Student: A phenylalanine stands out among the small loop residues of this site on the DUF2195 family protein.

The target's sequence is: MFRLIYGVVLTASFCGVAGAEDVGGVVFENKLAECVTVTGESAVLKANAITVKTHFRLNRPIGDCGCFSARAIYTSSVTIERVQEMLQQGIIPINKDAVKTLVLASEASLAGNRKINVQLTCARPT

The starting nanobody's sequence is: QVQLVESGGGLVQAGGSLRLSCAASGRGFSSYIMGWFRQAPGKERDIVAAISLSGSYTYYADSVKGRFTISRDNAKNTVYLQMNSLKPEDTAVYYCNARKYTGGGGYLYDSWGQGTQVTVSS

How much is known about this pair?

Tutor: The structures and all effects on binding are computed, so treat them as plausible guesses rather than measurements. The starting design has no reliable placement on the target.

Student: What does G103L do in the binder's CDR3?

Tutor: It is predicted to be neutral. Neither glycine nor leucine yields a trustworthy pose, so we keep the starting design.

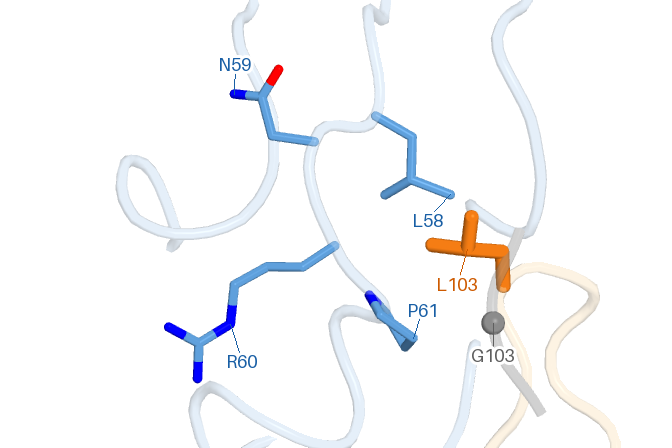
G103L, with the old residue gray and the new one orange, near target Leu58, Asn59, Arg60 and Pro61 in blue. Each close-up shows one of several predicted models, with close polar atoms joined by dashes; a bond that most other predictions lack is treated as absent in the text.

Student: And I51V, in CDR2?

Tutor: No change in binding is expected. Shortening the side chain leaves the placement unresolved, and we drop the mutation.

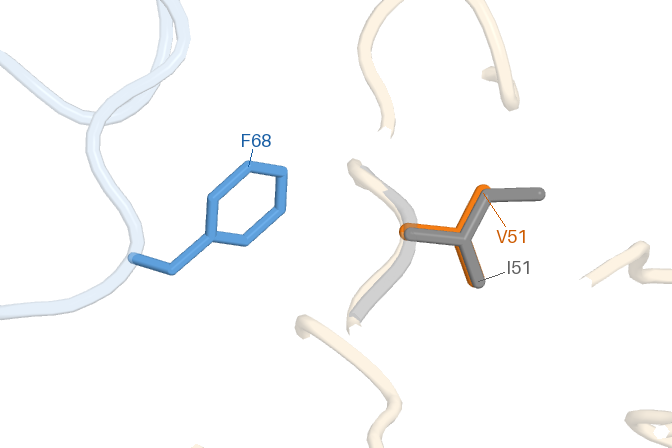
I51V beside target Phe68.

Student: What about A50S, next door?

Tutor: That is predicted to be deleterious, so Ala50 stays. Without a dependable pose, contacts cannot explain the added hydroxyl's cost.

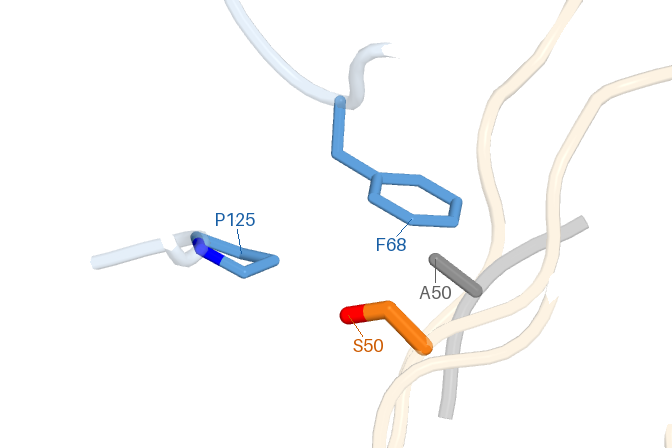
A50S with target Phe68 and Pro125.

Student: How does L53R in CDR2 fare?

Tutor: This design is expected to be a stronger binder and becomes the best design so far. The leucine version has no settled pose, whereas Arg53 forms a salt bridge with target Asp64. Pairing those charges probably helps anchor the nanobody.

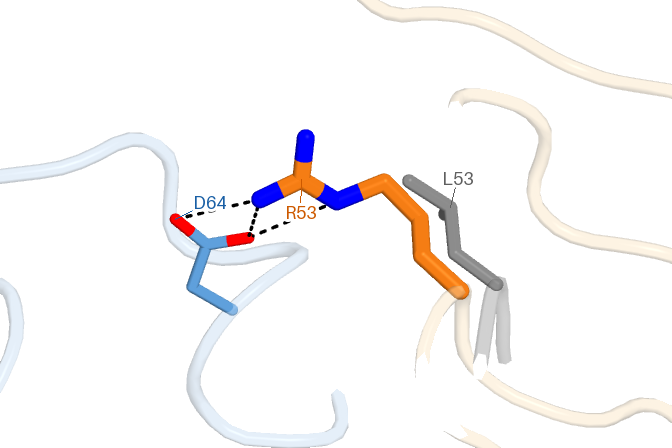
L53R beside target Asp64.

Student: Suppose we add I51Q and Y59K in CDR2, with R99G in CDR3?

Tutor: A far weaker binder is expected, and we discard it. Beforehand, binder Ile51 grazes target Phe68, Tyr59 rests against target Phe68 and Pro125, and Arg99 hydrogen-bonds to the target backbone at Phe68 and Thr126. Afterward the pose is unreliable, and no single mutation can be blamed.

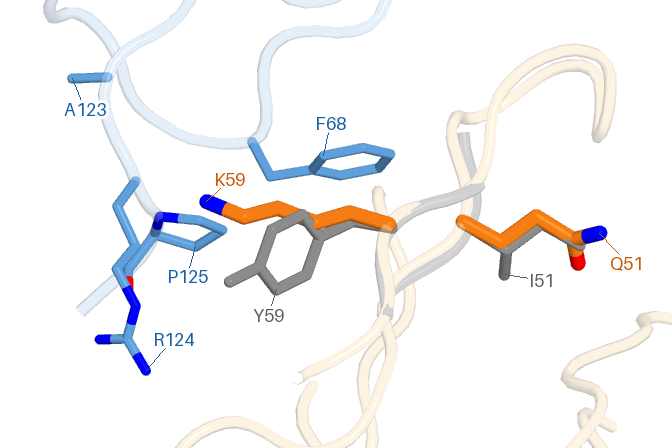
Y59K and I51Q laid onto the earlier pose, with target Phe68, Arg124 and Pro125.

Student: What about Y57K in CDR2, with Y101F and G103T in CDR3?

Tutor: Together they are predicted to be beneficial, and all carry forward. Lys57 trades tyrosine's packing against target Cys65 and Gly66 for light contacts. Phe101 loses a hydrogen bond but still lies against target Gly63, Ser69 and Ala70. Thr103 newly brushes target Leu58 and Pro61, while binder Tyr107 gains packing and a backbone hydrogen bond at target Ala70. CDR3 may sit better, though the credit cannot be divided.

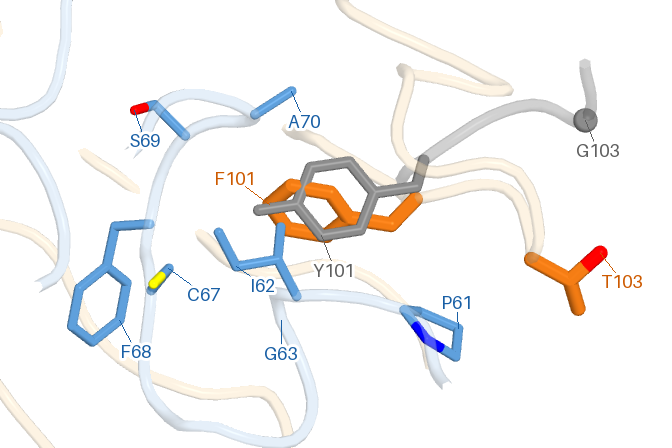
Y101F and G103T with target Pro61, Gly63, Ser69 and Ala70.

Student: Does G106P in CDR3 change anything?

Tutor: It is predicted to be neutral and is not kept. Proline gives up glycine's faint contacts with target Ala70 and Ile94. Binder Tyr107 also loses its hydrogen bond, suggesting that bond is dispensable.

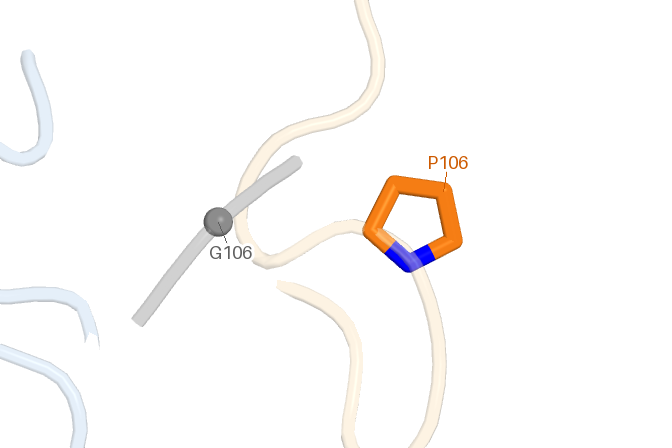
G106P, with the old binder laid onto the new pose.

Student: And R99K, T103L and Y107F, all in CDR3?

Tutor: The combination is predicted to be strongly deleterious, so we leave it. No credible pose remains to support the backbone hydrogen bonds of binder Arg99 and Tyr107, or Thr103's light contacts. Lysine keeps arginine's charge but may not reproduce its spread of hydrogen bonds, though this design cannot isolate that.

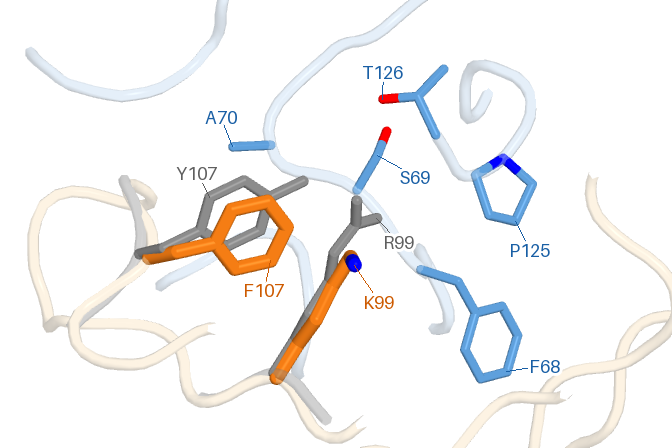
Y107F and R99K with target Phe68, Ser69, Ala70 and Thr126.

Student: What happens with S52G, K57F and T58R in CDR2?

Tutor: Much weaker binding is expected, and none is retained. Gly52 skims target Phe68 as serine does, Arg58 loses threonine's slight contact there, and Phe57 presses against target Gly66. Binder Phe101 and Tyr107 lose their hold on target Ala70, so the disturbance seems to reach CDR3.

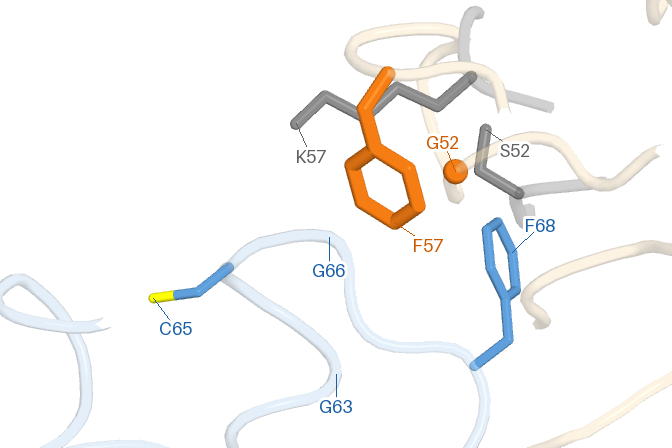
K57F and S52G with target Gly63, Cys65, Gly66 and Phe68.

Student: What about Y59S alone, in CDR2?

Tutor: It is predicted to be highly deleterious, so Tyr59 stays. Its ring lies against target Phe68 and Pro125, while serine instead hydrogen-bonds to the backbone of target Gly66, and other contacts rearrange. That bond apparently cannot replace a broad aromatic surface.

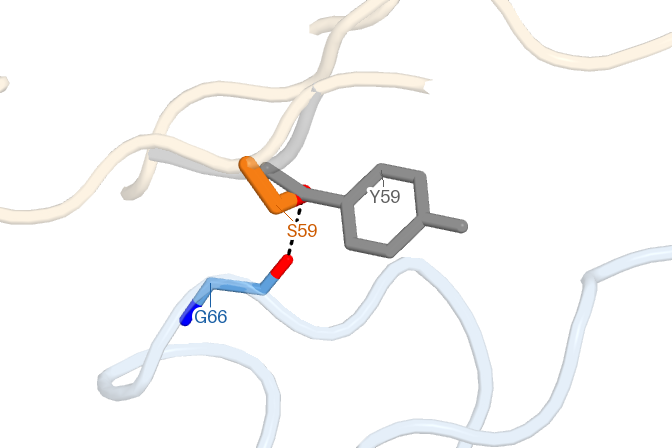
Y59S near target Gly66, with the old binder laid onto the new pose.

Student: And K57F and Y59V in CDR2, plus Y107I in CDR3?

Tutor: This is expected to be a far weaker binder and is set aside. Phe57 meets target Asp64 and Cys65, Val59 contacts target Gly66 instead of Phe68 and Pro125, and Ile107 has no lasting contact. Losing the ring at binder position 59 may again contribute.

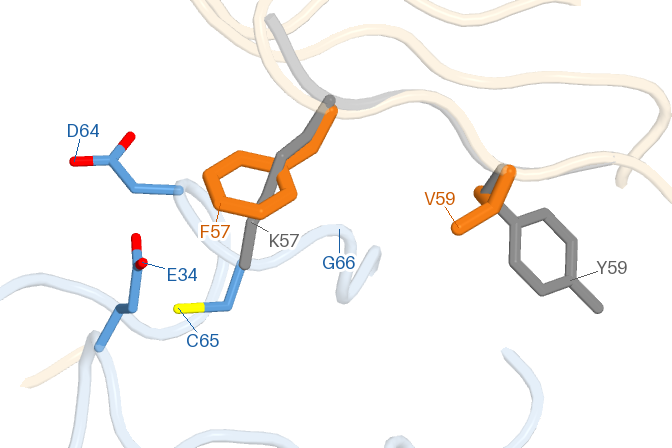
K57F and Y59V near target Glu34, Asp64, Cys65 and Gly66, with the old binder laid onto the new pose.

Student: How about T102V in CDR3?

Tutor: Weaker binding is predicted, so threonine remains. Both side chains only brush target Pro61, and the contacts do not explain the difference.

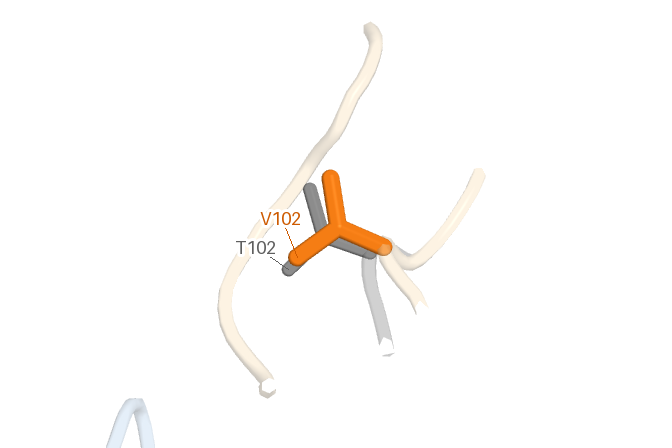
A close-up of T102V.

Student: What of I33L in CDR1, with I51A and R53H in CDR2?

Tutor: They are predicted to be deleterious together and are dropped. Binder positions 33 and 51 keep their contacts with target Phe68, but His53 only grazes target Gly63 and Asp64. Histidine is mostly uncharged, so the lost salt bridge is a plausible cause, although binder Tyr107 also loses contacts.

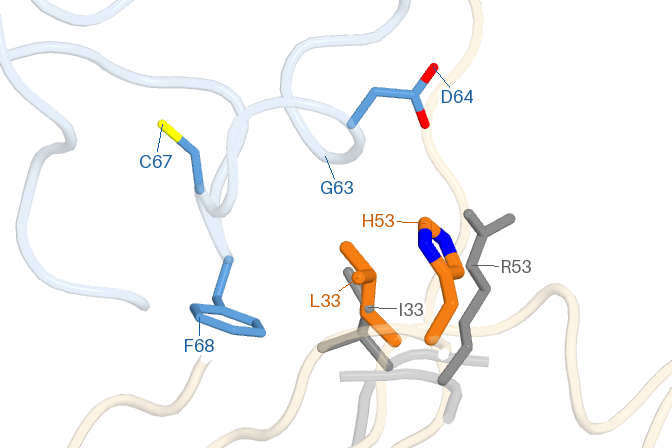
I33L and R53H with target Gly63, Asp64, Cys67 and Phe68.

Student: And I33S by itself?

Tutor: It is expected to give a stronger binder, now the best design so far. Serine, like isoleucine, sits against target Phe68. Binder Phe37 now reaches that ring as Tyr59 leaves it, Ser52 meets target Asp64, and Lys57 forms a salt bridge with target Glu34. The smaller side chain may let the surfaces settle together, despite some lost CDR3 packing.

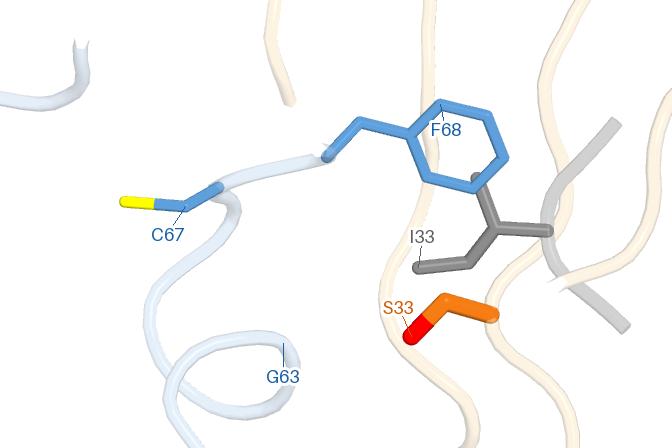
I33S with target Gly63, Cys67 and Phe68.

Student: From there, what does G105V do in CDR3?

Tutor: It is predicted to be deleterious, so we keep glycine. Valine loses light contacts with target Leu58 and Ile94. Binder Lys57 and Thr103 gain packing while Ser52 and Tyr59 lose some, perhaps because the stiffer loop alters the fit.

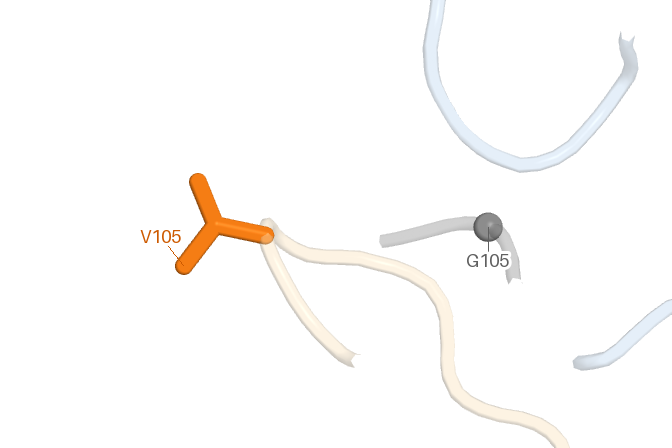
G105V, with the old binder laid onto the new pose.

Student: What about R99N in CDR3?

Tutor: A much weaker binder is expected, and Arg99 stays. Asparagine merely skims target Phe68 and Ser69, losing the backbone bonds to target Phe68 and Thr126. The pose shifts, breaking binder Asp46's salt bridge with target Arg124. Arginine's reach and branched tip probably hold this arrangement together.

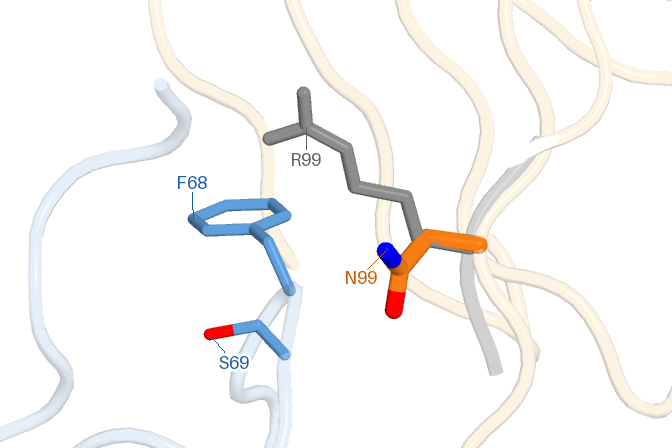
R99N near target Phe68 and Ser69, with the old binder laid onto the new pose.

Student: And R99Y, F101T and G104V in the same loop?

Tutor: These are predicted to be severely deleterious and are not adopted. They replace Arg99's hydrogen-bonding group, Phe101's packing ring and a glycine that brushes target Leu58, Asn95 and Lys96. The placement becomes uncertain, leaving each mutation's share unknown.

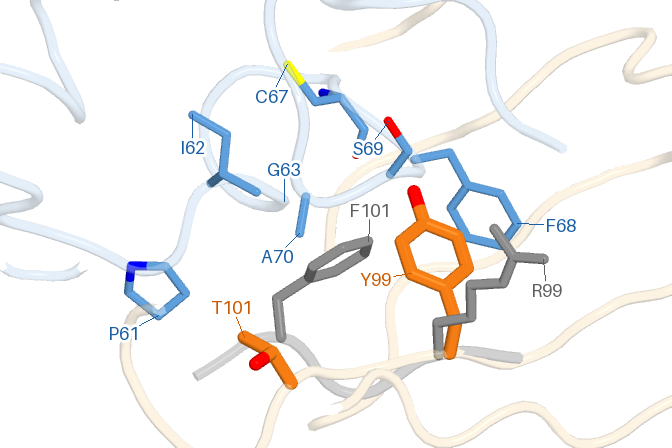
F101T and R99Y laid onto the earlier pose, with target Ile62, Gly63, Phe68 and Ser69.

Student: How does G106Y in CDR3 fare?

Tutor: It is expected to make a weaker binder, so Gly106 remains. Tyrosine replaces faint contacts at target Ala70 and Ile94 with packing and a hydrogen bond at target Asn95. Those gains do not explain the decline.

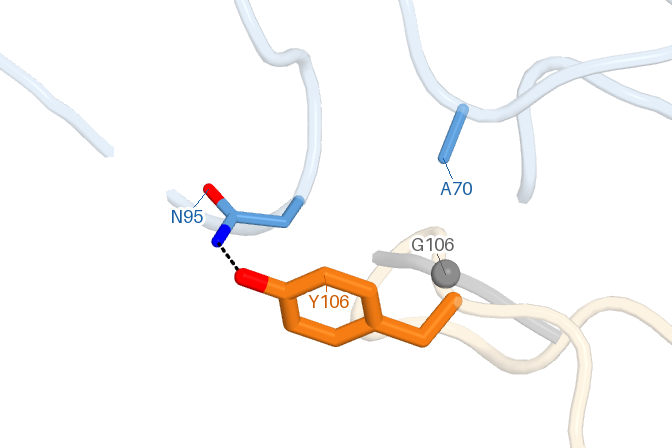
G106Y with target Ala70 and Asn95.

Student: Which design comes out best overall?

Tutor: The one carrying I33S, L53R, Y57K, Y101F and G103T. It is expected to be a far stronger binder than the start, with a confidently modelled interface.

Its sequence is: QVQLVESGGGLVQAGGSLRLSCAASGRGFSSYSMGWFRQAPGKERDIVAAISRSGSKTYYADSVKGRFTISRDNAKNTVYLQMNSLKPEDTAVYYCNARKFTTGGGYLYDSWGQGTQVTVSS

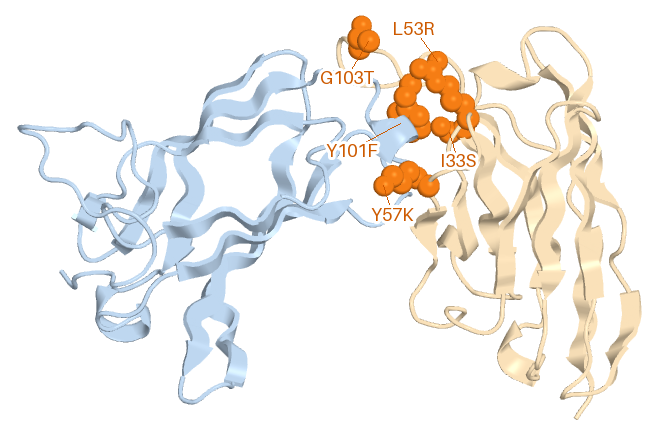
The final complex, with the target pale blue, the binder pale orange and side chains that differ from the start as orange spheres.

Student: So what does this target want from a binder?

Tutor: The predictions favor surrounding target Phe68 with small side chains at binder positions 33 and 50, alongside framework Phe37 and CDR3's Asn97, Arg99 and Phe101. Arginine suits position 99, where it bonds to two separate stretches of target backbone. Tyrosine suits position 59, against target Cys122 and Pro125.

Around that center, they favor complementary charges: binder Arg53, Lys57 and Asp46 face target Asp64, Glu34 and Arg124, respectively, though only Arg53 is supported by a single mutation.

They argue most strongly against replacing binder Arg99 or Tyr59, and also against serine at 50, valine at 102 or 105, and tyrosine at 106.